# Designing a nanobody against an exonuclease

The target is Exonuclease RNase T and DNA polymerase III from Denitrovibrio acetiphilus.

Target sequence: MPLFRNKEALMAQKVYIDMKTSGISPSKGEIIEICALKPDVDLMTYEMFHAYIKINSDISEIFTEIEGISKEMLDEHGVSIEDAIARFDMFVTGCEIVSFVPEYDLTFLKDAYSKCGLIFNHKVINAVRTGTKETIPTGKSLDEISNYLKVPHHGSDSTIKACEVIAKIHSKTL

Starting nanobody, numbered sequentially along the chain: EVQLVESGGGLVQAGGSLRLSCVASGITLSYFLTAWYRQPPGNERDWVATINIKRIRYADSVKGRFTVSRDNAKNTLYLQMNSLEPEDTATYYCWDYDRDIWGQGTLVTVSS

Predicted structure:
Amino acid sequence: MPLFRNKEALMAQKVYIDMKTSGISPSKGEIIEICALKPDVDLMTYEMFHAYIKINSDISEIFTEIEGISKEMLDEHGVSIEDAIARFDMFVTGCEIVSFVPEYDLTFLKDAYSKCGLIFNHKVINAVRTGTKETIPTGKSLDEISNYLKVPHHGSDSTIKACEVIAKIHSKTL
Amino acid sequence: EVQLVESGGGLVQAGGSLRLSCVASGITLSYFLTAWYRQPPGNERDWVATINIKRIRYADSVKGRFTVSRDNAKNTLYLQMNSLEPEDTATYYCWDYDRDIWGQGTLVTVSS
């Protein structure tokens, strides 16, 4: 097992996440869609978790426009937050979570976990590494960063497509 | 005092281009959710485009012709408008979701 012991510290399984919310903070909104992707080594295939999440509050017109998800869609297709968090937690256990906006995603995940009686304790890193690509400014959208890095993509309209783009961005900034 | 100020409007011929700016003072523009709207003469205010930290979305009527961008160092939101049509004639407003603040608007007139 000596080769595997040397590589364990450098080869943690990564899972790429994205979410859509109904507001800019947990006091103003909730998670409404979440995706987690585990790529194979060549980024050609993925193991995936995806859920729409039923919420108790309304979604504003602007959030419906930008996220593309209505309350009616969530009522029809969404699962409970408890079910989504339980399945998400099982899916990401033992993985290094990669997020495009870790502070934003962590704020919502910690709130959702707490409401489900759980503690969020997974490692989360930024998809855009700063050590070798330090010229990338903060506060840019996923689409803006994709264009800046010239990452080919089919858009980031869904959390699934966004996770695929995030994986490509992360690979390119390594 | 908190303000959003649009500029860059004017008269342009169909097929032309303009770049609008929205400069914030007294606040940092919300990089989570900022938008452009427009109000054609005698009509209601229409959504044009939205940008948040993760995504940019465009109204179908402007896709491929308009581009939103930001310069955080200048606290400025931009709207690049290409291939302008007479139907794009409107007063254009920027809007900050977090504070629910609108600018005064900048008039764009597209002539045939």

All structures and binding outcomes here are computed predictions, not measurements.

## 1. I51G+R55Q+Y97K

The binder's Arg55 forms salt bridges with target Asp18 and Glu67, its Tyr97 rests against target Ile24, Ile62 and Phe63, and its Ile51 grazes target Glu144. This variant's predicted binding is far weaker than that of the starting design, which remains the working design. The complex cannot be modelled reliably, so contacts offer no explanation.

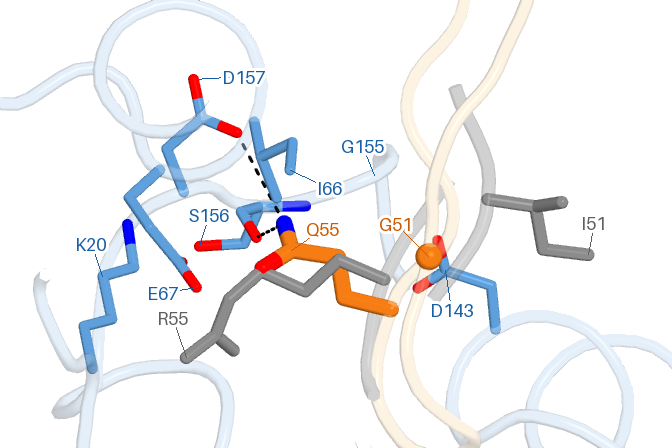
R55Q and I51G near target Lys20, Glu67 and Asp157, with old side chains gray, new ones orange and target residues blue. Each close-up shows one of several predicted models, with close polar atoms joined by dashes; the description keeps to bonds found in a majority of the models.

## 2. K54W+W95F

Binder Lys54 pairs with target Asp18 and Asp105 and hydrogen-bonds to the target backbone at Met19 and Leu142. Binder Trp95 touches target Ile62. Placed in the working design, these mutations shift predicted binding unfavorably and are dropped. Trp54 keeps only its packing against target Val101 and Tyr104, and Phe95 makes no lasting contact. An aromatic ring probably cannot replace a positive charge between aspartates, though either mutation may contribute.

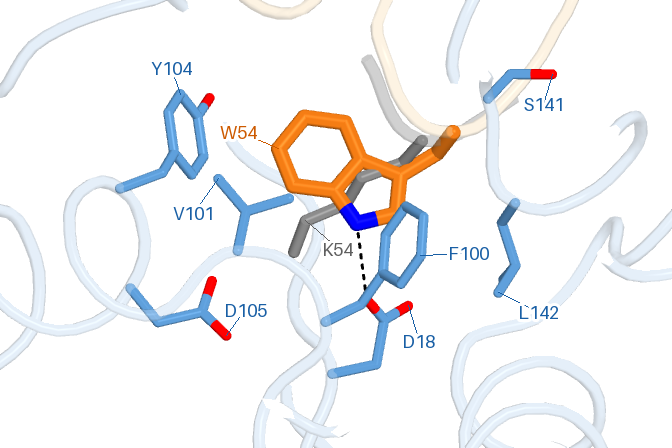
K54W near target Asp18, Val101, Tyr104 and Asp105.

## 3. F32K+N52D

Binder Phe32 lies against target Tyr104, while binder Asn52 brushes target Ile66, Glu67 and Ser141. With these mutations, the binder is expected to bind about as before, and the working design stays. Neither new residue holds a contact, suggesting that the original ones contribute little in this setting.

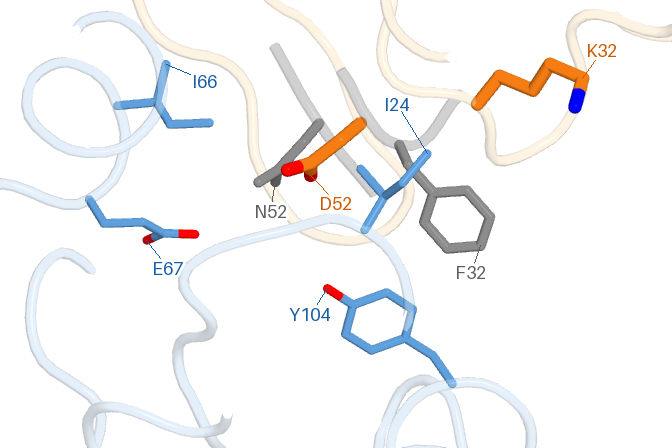
F32K and N52D near target Ile24, Ile66, Glu67 and Tyr104.

## 4. K54S+R55L

Binder Lys54 and Arg55 together engage target Asp18, Asp105 and Glu67. Following these mutations, the complex is predicted to be less stable, and they are discarded. No dependable binding geometry emerges, but stripping positive charge from a loop facing acidic residues is a plausible cause.

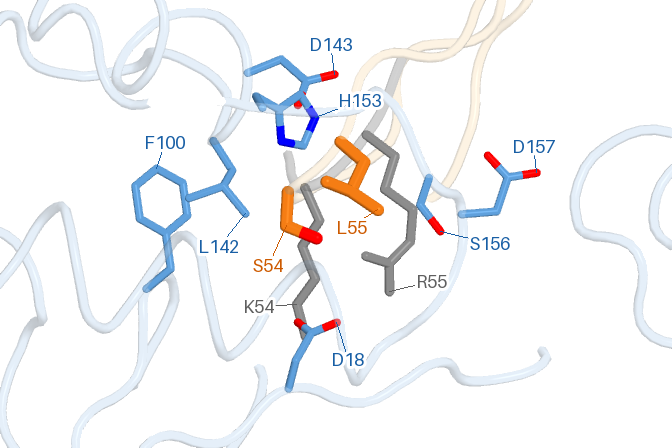
K54S and R55L near target Asp18, Leu142, Asp143 and Asp157.

## 5. I51R+R55H+R57Q

Binder Ile51 skims target Glu144, Arg55 bridges to target Asp18 and Glu67, and Arg57 leans on target Ile66. According to the structural model, the mutations decrease binding, so none is kept. Arg51 gains a salt bridge to target Glu144, His55 hydrogen-bonds to target Asp18 and Ser156, and Gln57 bonds to the Ile66 backbone. These gains may not repay the lost salt bridges of Arg55.

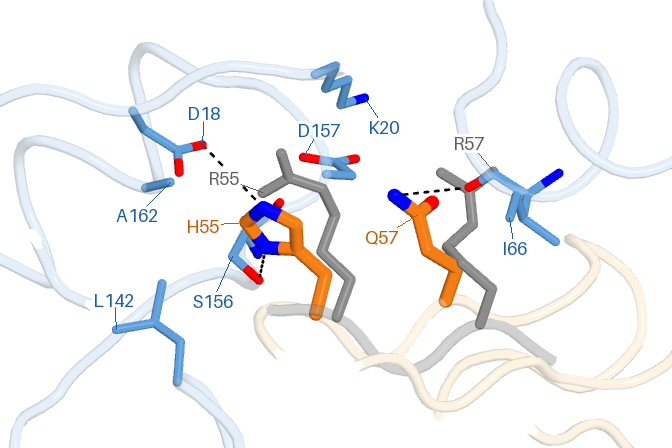
R55H and R57Q near target Asp18, Ile66 and Ser156.

## 6. Y31N+I53E+R55Y

Binder Tyr31 has no lasting contact. Binder Ile53 touches target Val101 and shares a backbone hydrogen bond with target Leu142, and Arg55 pairs with target Asp18 and Glu67. Predicted binding is weaker than that of the working design, which stands. Glu53 loses the backbone bond, Tyr55 only grazes the target, and Asn31 stays clear of it. A more negative loop probably suits this acidic site poorly.

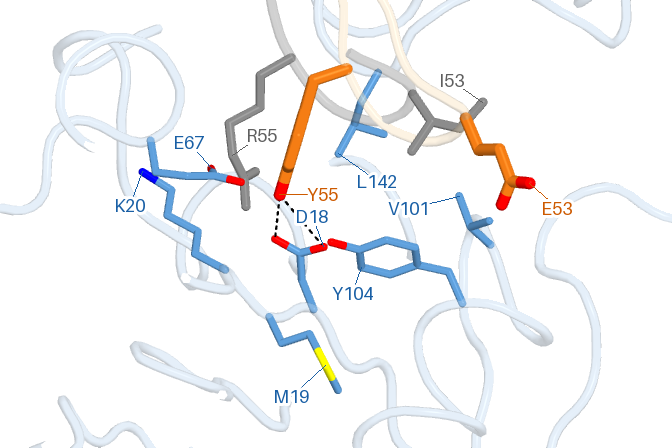
I53E and R55Y near target Asp18, Glu67, Val101 and Leu142.

## 7. Y31E+R55K

Binder Tyr31 sits away from the interface, while Arg55 reaches target Asp18, Glu67 and the Met19 backbone. In the working design, this pair shifts computed binding unfavorably and is rejected. Lys55 retains only the Glu67 salt bridge, and Glu31 makes no steady contact. Lysine may be unable to span the partners that arginine's broad guanidinium group reaches, although the added negative charge could also matter.

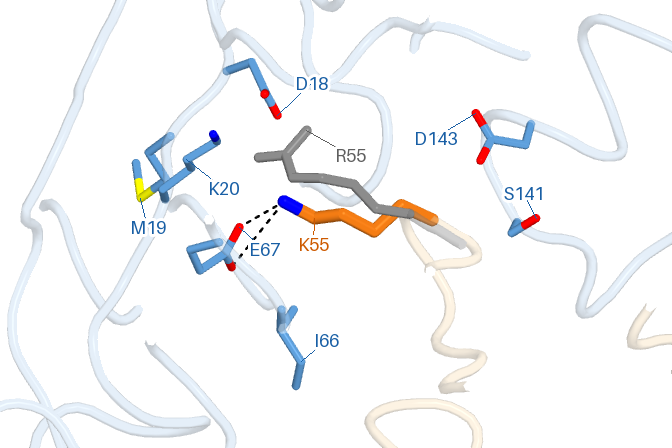
R55K near target Asp18, Met19 and Glu67.

## 8. T50R+R55T

Binder Thr50 touches target Ile62 and Ile66, and Arg55 bridges to target Asp18 and Glu67. With these mutations, the binder is predicted to bind far more avidly, and this becomes the working design.

Arg50 still contacts target Ile66 and forms salt bridges with Glu67 and Asp157. Thr55 meets target Asp143 and hydrogen-bonds to Asp157, while binder Phe32 settles against target Ser22, Gly23 and Ile24. Arg55 is thus replaceable in this combination, perhaps because Arg50 takes over Glu67 and also reaches Asp157.

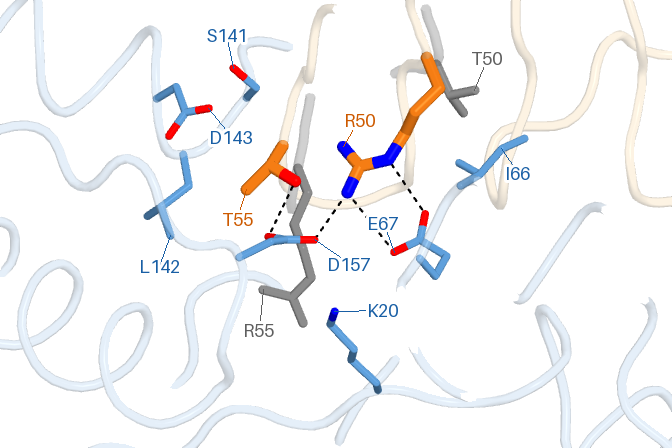
T50R and R55T near target Ile66, Glu67, Asp143 and Asp157.

## 9. R57Y

Binder Arg57 now lies against target Asp157. Following the mutation, the modelled complex is less stable, so arginine stays. Tyr57 finds no lasting partner, and binder Asn52 loses a hydrogen bond to target Glu67. This single change suggests that a flexible, positive side chain suits the surroundings of Asp157 better than an aromatic ring.

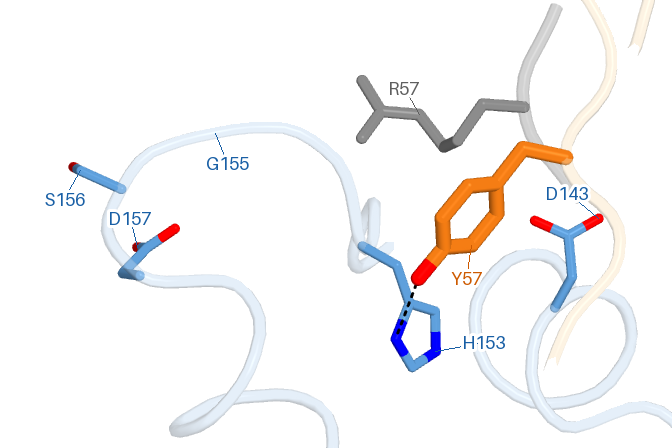
R57Y near target Asp143, Ser156 and Asp157.

## 10. L33Y

Binder Leu33 nestles against target Phe63, Ile66 and Glu67. According to the model, the mutation leaves binding essentially unaffected, and it is not adopted. Tyr33 keeps those contacts and adds a hydrogen bond to Glu67, but binder Asn52 loses its own bond to that residue. The gain and loss may roughly cancel.

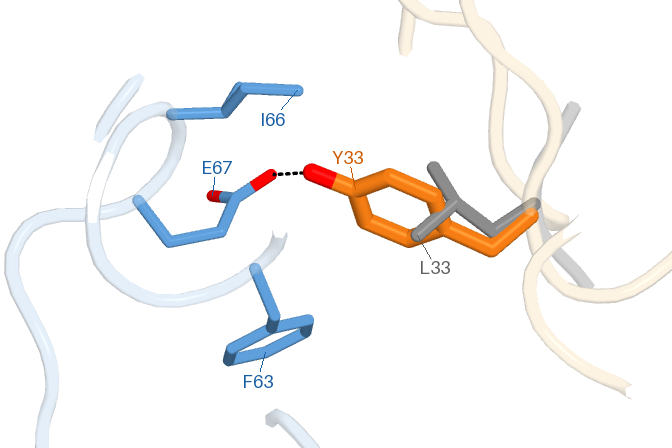
L33Y near target Phe63, Ile66 and Glu67.

## 11. I56K

Binder Ile56 rests on target Ser141. This variant's predicted binding is stronger than that of the working design, which it replaces. Lys56 forms a salt bridge with target Glu144 and hydrogen-bonds through its backbone to Asp143. With nothing else mutated, the likely explanation is a positive charge meeting the acidic start of this target helix.

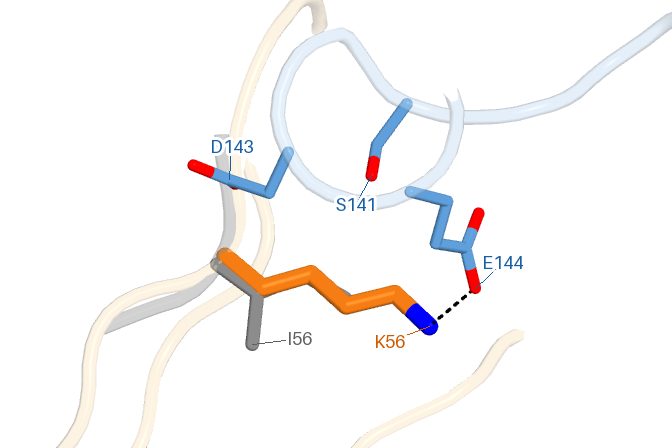
I56K near target Ser141, Asp143 and Glu144.

## 12. L33Y+T55R+R57K

Binder Leu33 touches target Phe63 and Glu67, Thr55 touches target Leu142 and Asp143, and Arg57 pairs with target Asp143 and Asp157. Placed in the working design, the mutations shift predicted binding favorably, and all are carried forward.

Tyr33 hydrogen-bonds to target Glu67. The restored Arg55 bridges to target Asp18 and Asp157 and bonds to the backbone at Ser156 and Asp157. Lys57 keeps the Asp157 salt bridge and bonds to the Ile66 backbone. Since L33Y alone was neutral earlier, fuller pairing with the acidic residues may explain the gain, though no mutation is isolated here.

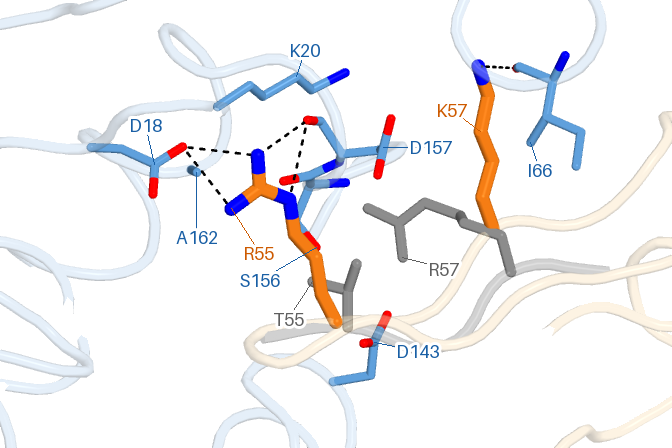
T55R and R57K near target Asp18, Ile66, Asp143 and Asp157.

## 13. Y33L+R50T+R99E

Binder Tyr33 hydrogen-bonds to target Glu67, Arg50 pairs with target Glu67 and Asp157, and Arg99 has no steady partner. With these mutations, the binder is expected to bind far less avidly, so the working design is retained. Leu33 touches only target Phe63, Thr50 only target Ile66, and Glu99 holds no contact. Because leucine was tolerated at position 33 before, losing Arg50's salt bridges is the leading suspect, though the charge reversal at 99 may contribute.

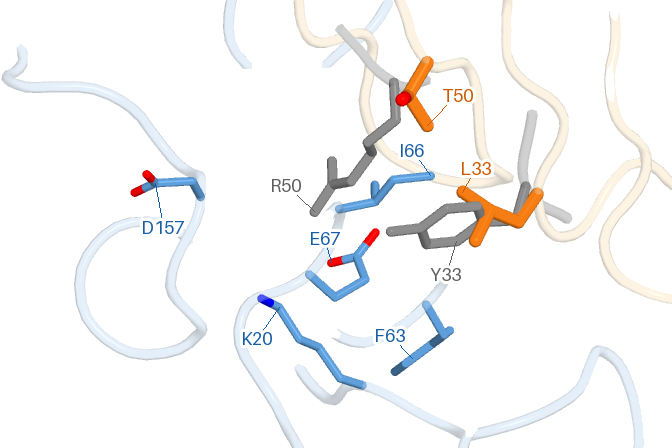
Y33L and R50T near target Phe63, Ile66, Glu67 and Asp157.

## 14. Y33R+R50Y+K57Y

Binder Tyr33 covers target Phe63, Ile66 and Glu67. Binder Arg50 and Lys57 both pair with target Asp157, and Arg50 also with Glu67. Following the mutations, the computed complex is less stable, and they are set aside. Arg33 turns toward target Ser22 and Ile24. The new tyrosines lie against target Ile66 and Glu67, with Tyr50 hydrogen-bonding to the latter, but neither engages Asp157. This packing probably cannot make up for the lost charge pairs.

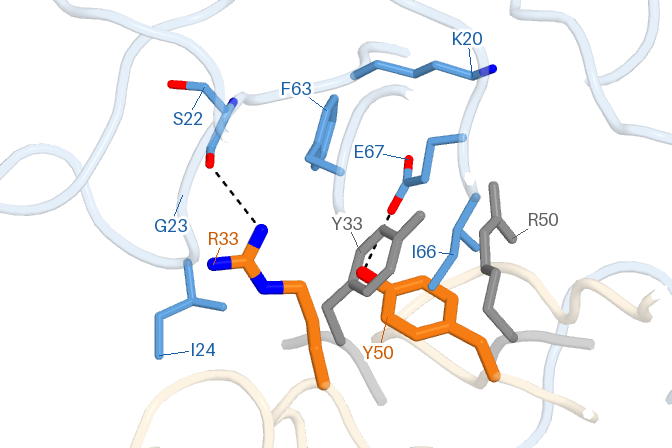
Y33R and R50Y near target Ser22, Ile24, Ile66 and Glu67.

## 15. Y33K+D100E

Binder Tyr33 contacts target Phe63, Ile66 and Glu67, while binder Asp100 just grazes target Ile62. According to the model, the mutations greatly decrease binding, and neither is kept. Lys33 gains a salt bridge to Glu67 but leaves Ile66, Glu100 makes no lasting contact, and binder Tyr37 loses target Ile62. Poorer coverage of this hydrophobic helix face may matter, but the contacts do not fully explain so large a drop.

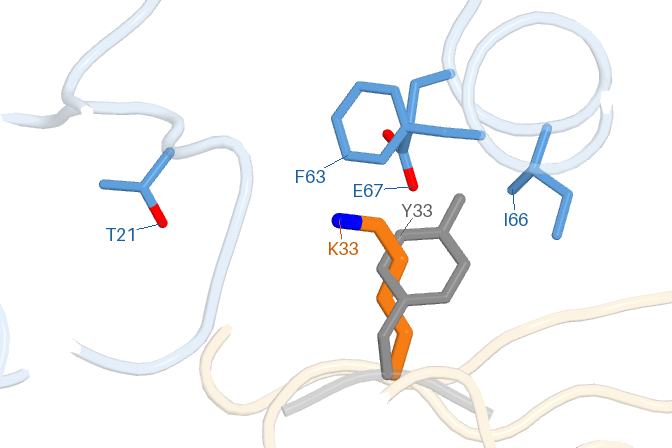
Y33K near target Phe63, Ile66 and Glu67.

## What this target wants

The best design is variant 12, which carries L33Y+T50R+I56K+R57K relative to the start and is predicted to bind far more strongly.

Final sequence: EVQLVESGGGLVQAGGSLRLSCVASGITLSYFYTAWYRQPPGNERDWVARINIKRKKYADSVKGRFTVSRDNAKNTLYLQMNSLEPEDTATYYCWDYDRDIWGQGTLVTVSS

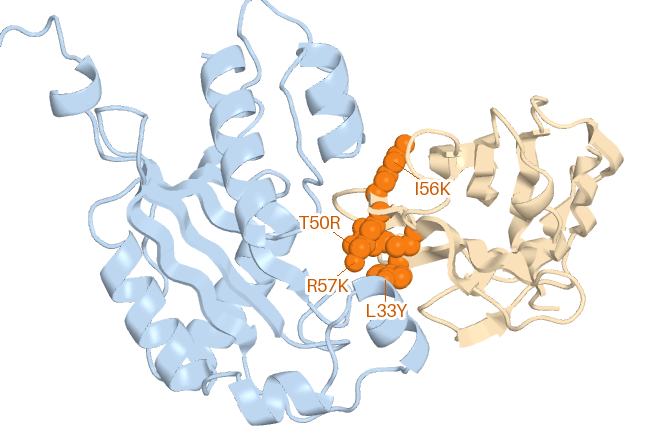
The whole final complex, with the target pale blue, the binder pale orange and side chains that differ from the start as orange spheres.

The predictions favor a positively charged CDR2 facing the target's acidic residues. Binder Arg50 pairs with target Glu67 and Asp157, Lys54 with Asp18 and Asp105, Arg55 with Asp18 and Asp157, Lys56 with Glu144, and Lys57 with Asp157. Single mutations support positive side chains at 56 and 57, whereas the other evidence comes from combinations. Position 55 also accepts threonine when Arg50 is present.

They also favor hydrophobic cover for the target helix bearing Ile62, Phe63 and Ile66, supplied by binder Tyr33, Tyr37, Trp47, Trp95, Tyr97 and Trp102. Position 33 takes tyrosine or leucine.

The changes to avoid, according to these predictions, are tyrosine at 57 and probably removal of the charge at 50 or 54, an acidic residue at 53, or a positive one at 33. Positive charge appears most useful where it meets a target carboxylate without giving up hydrophobic packing.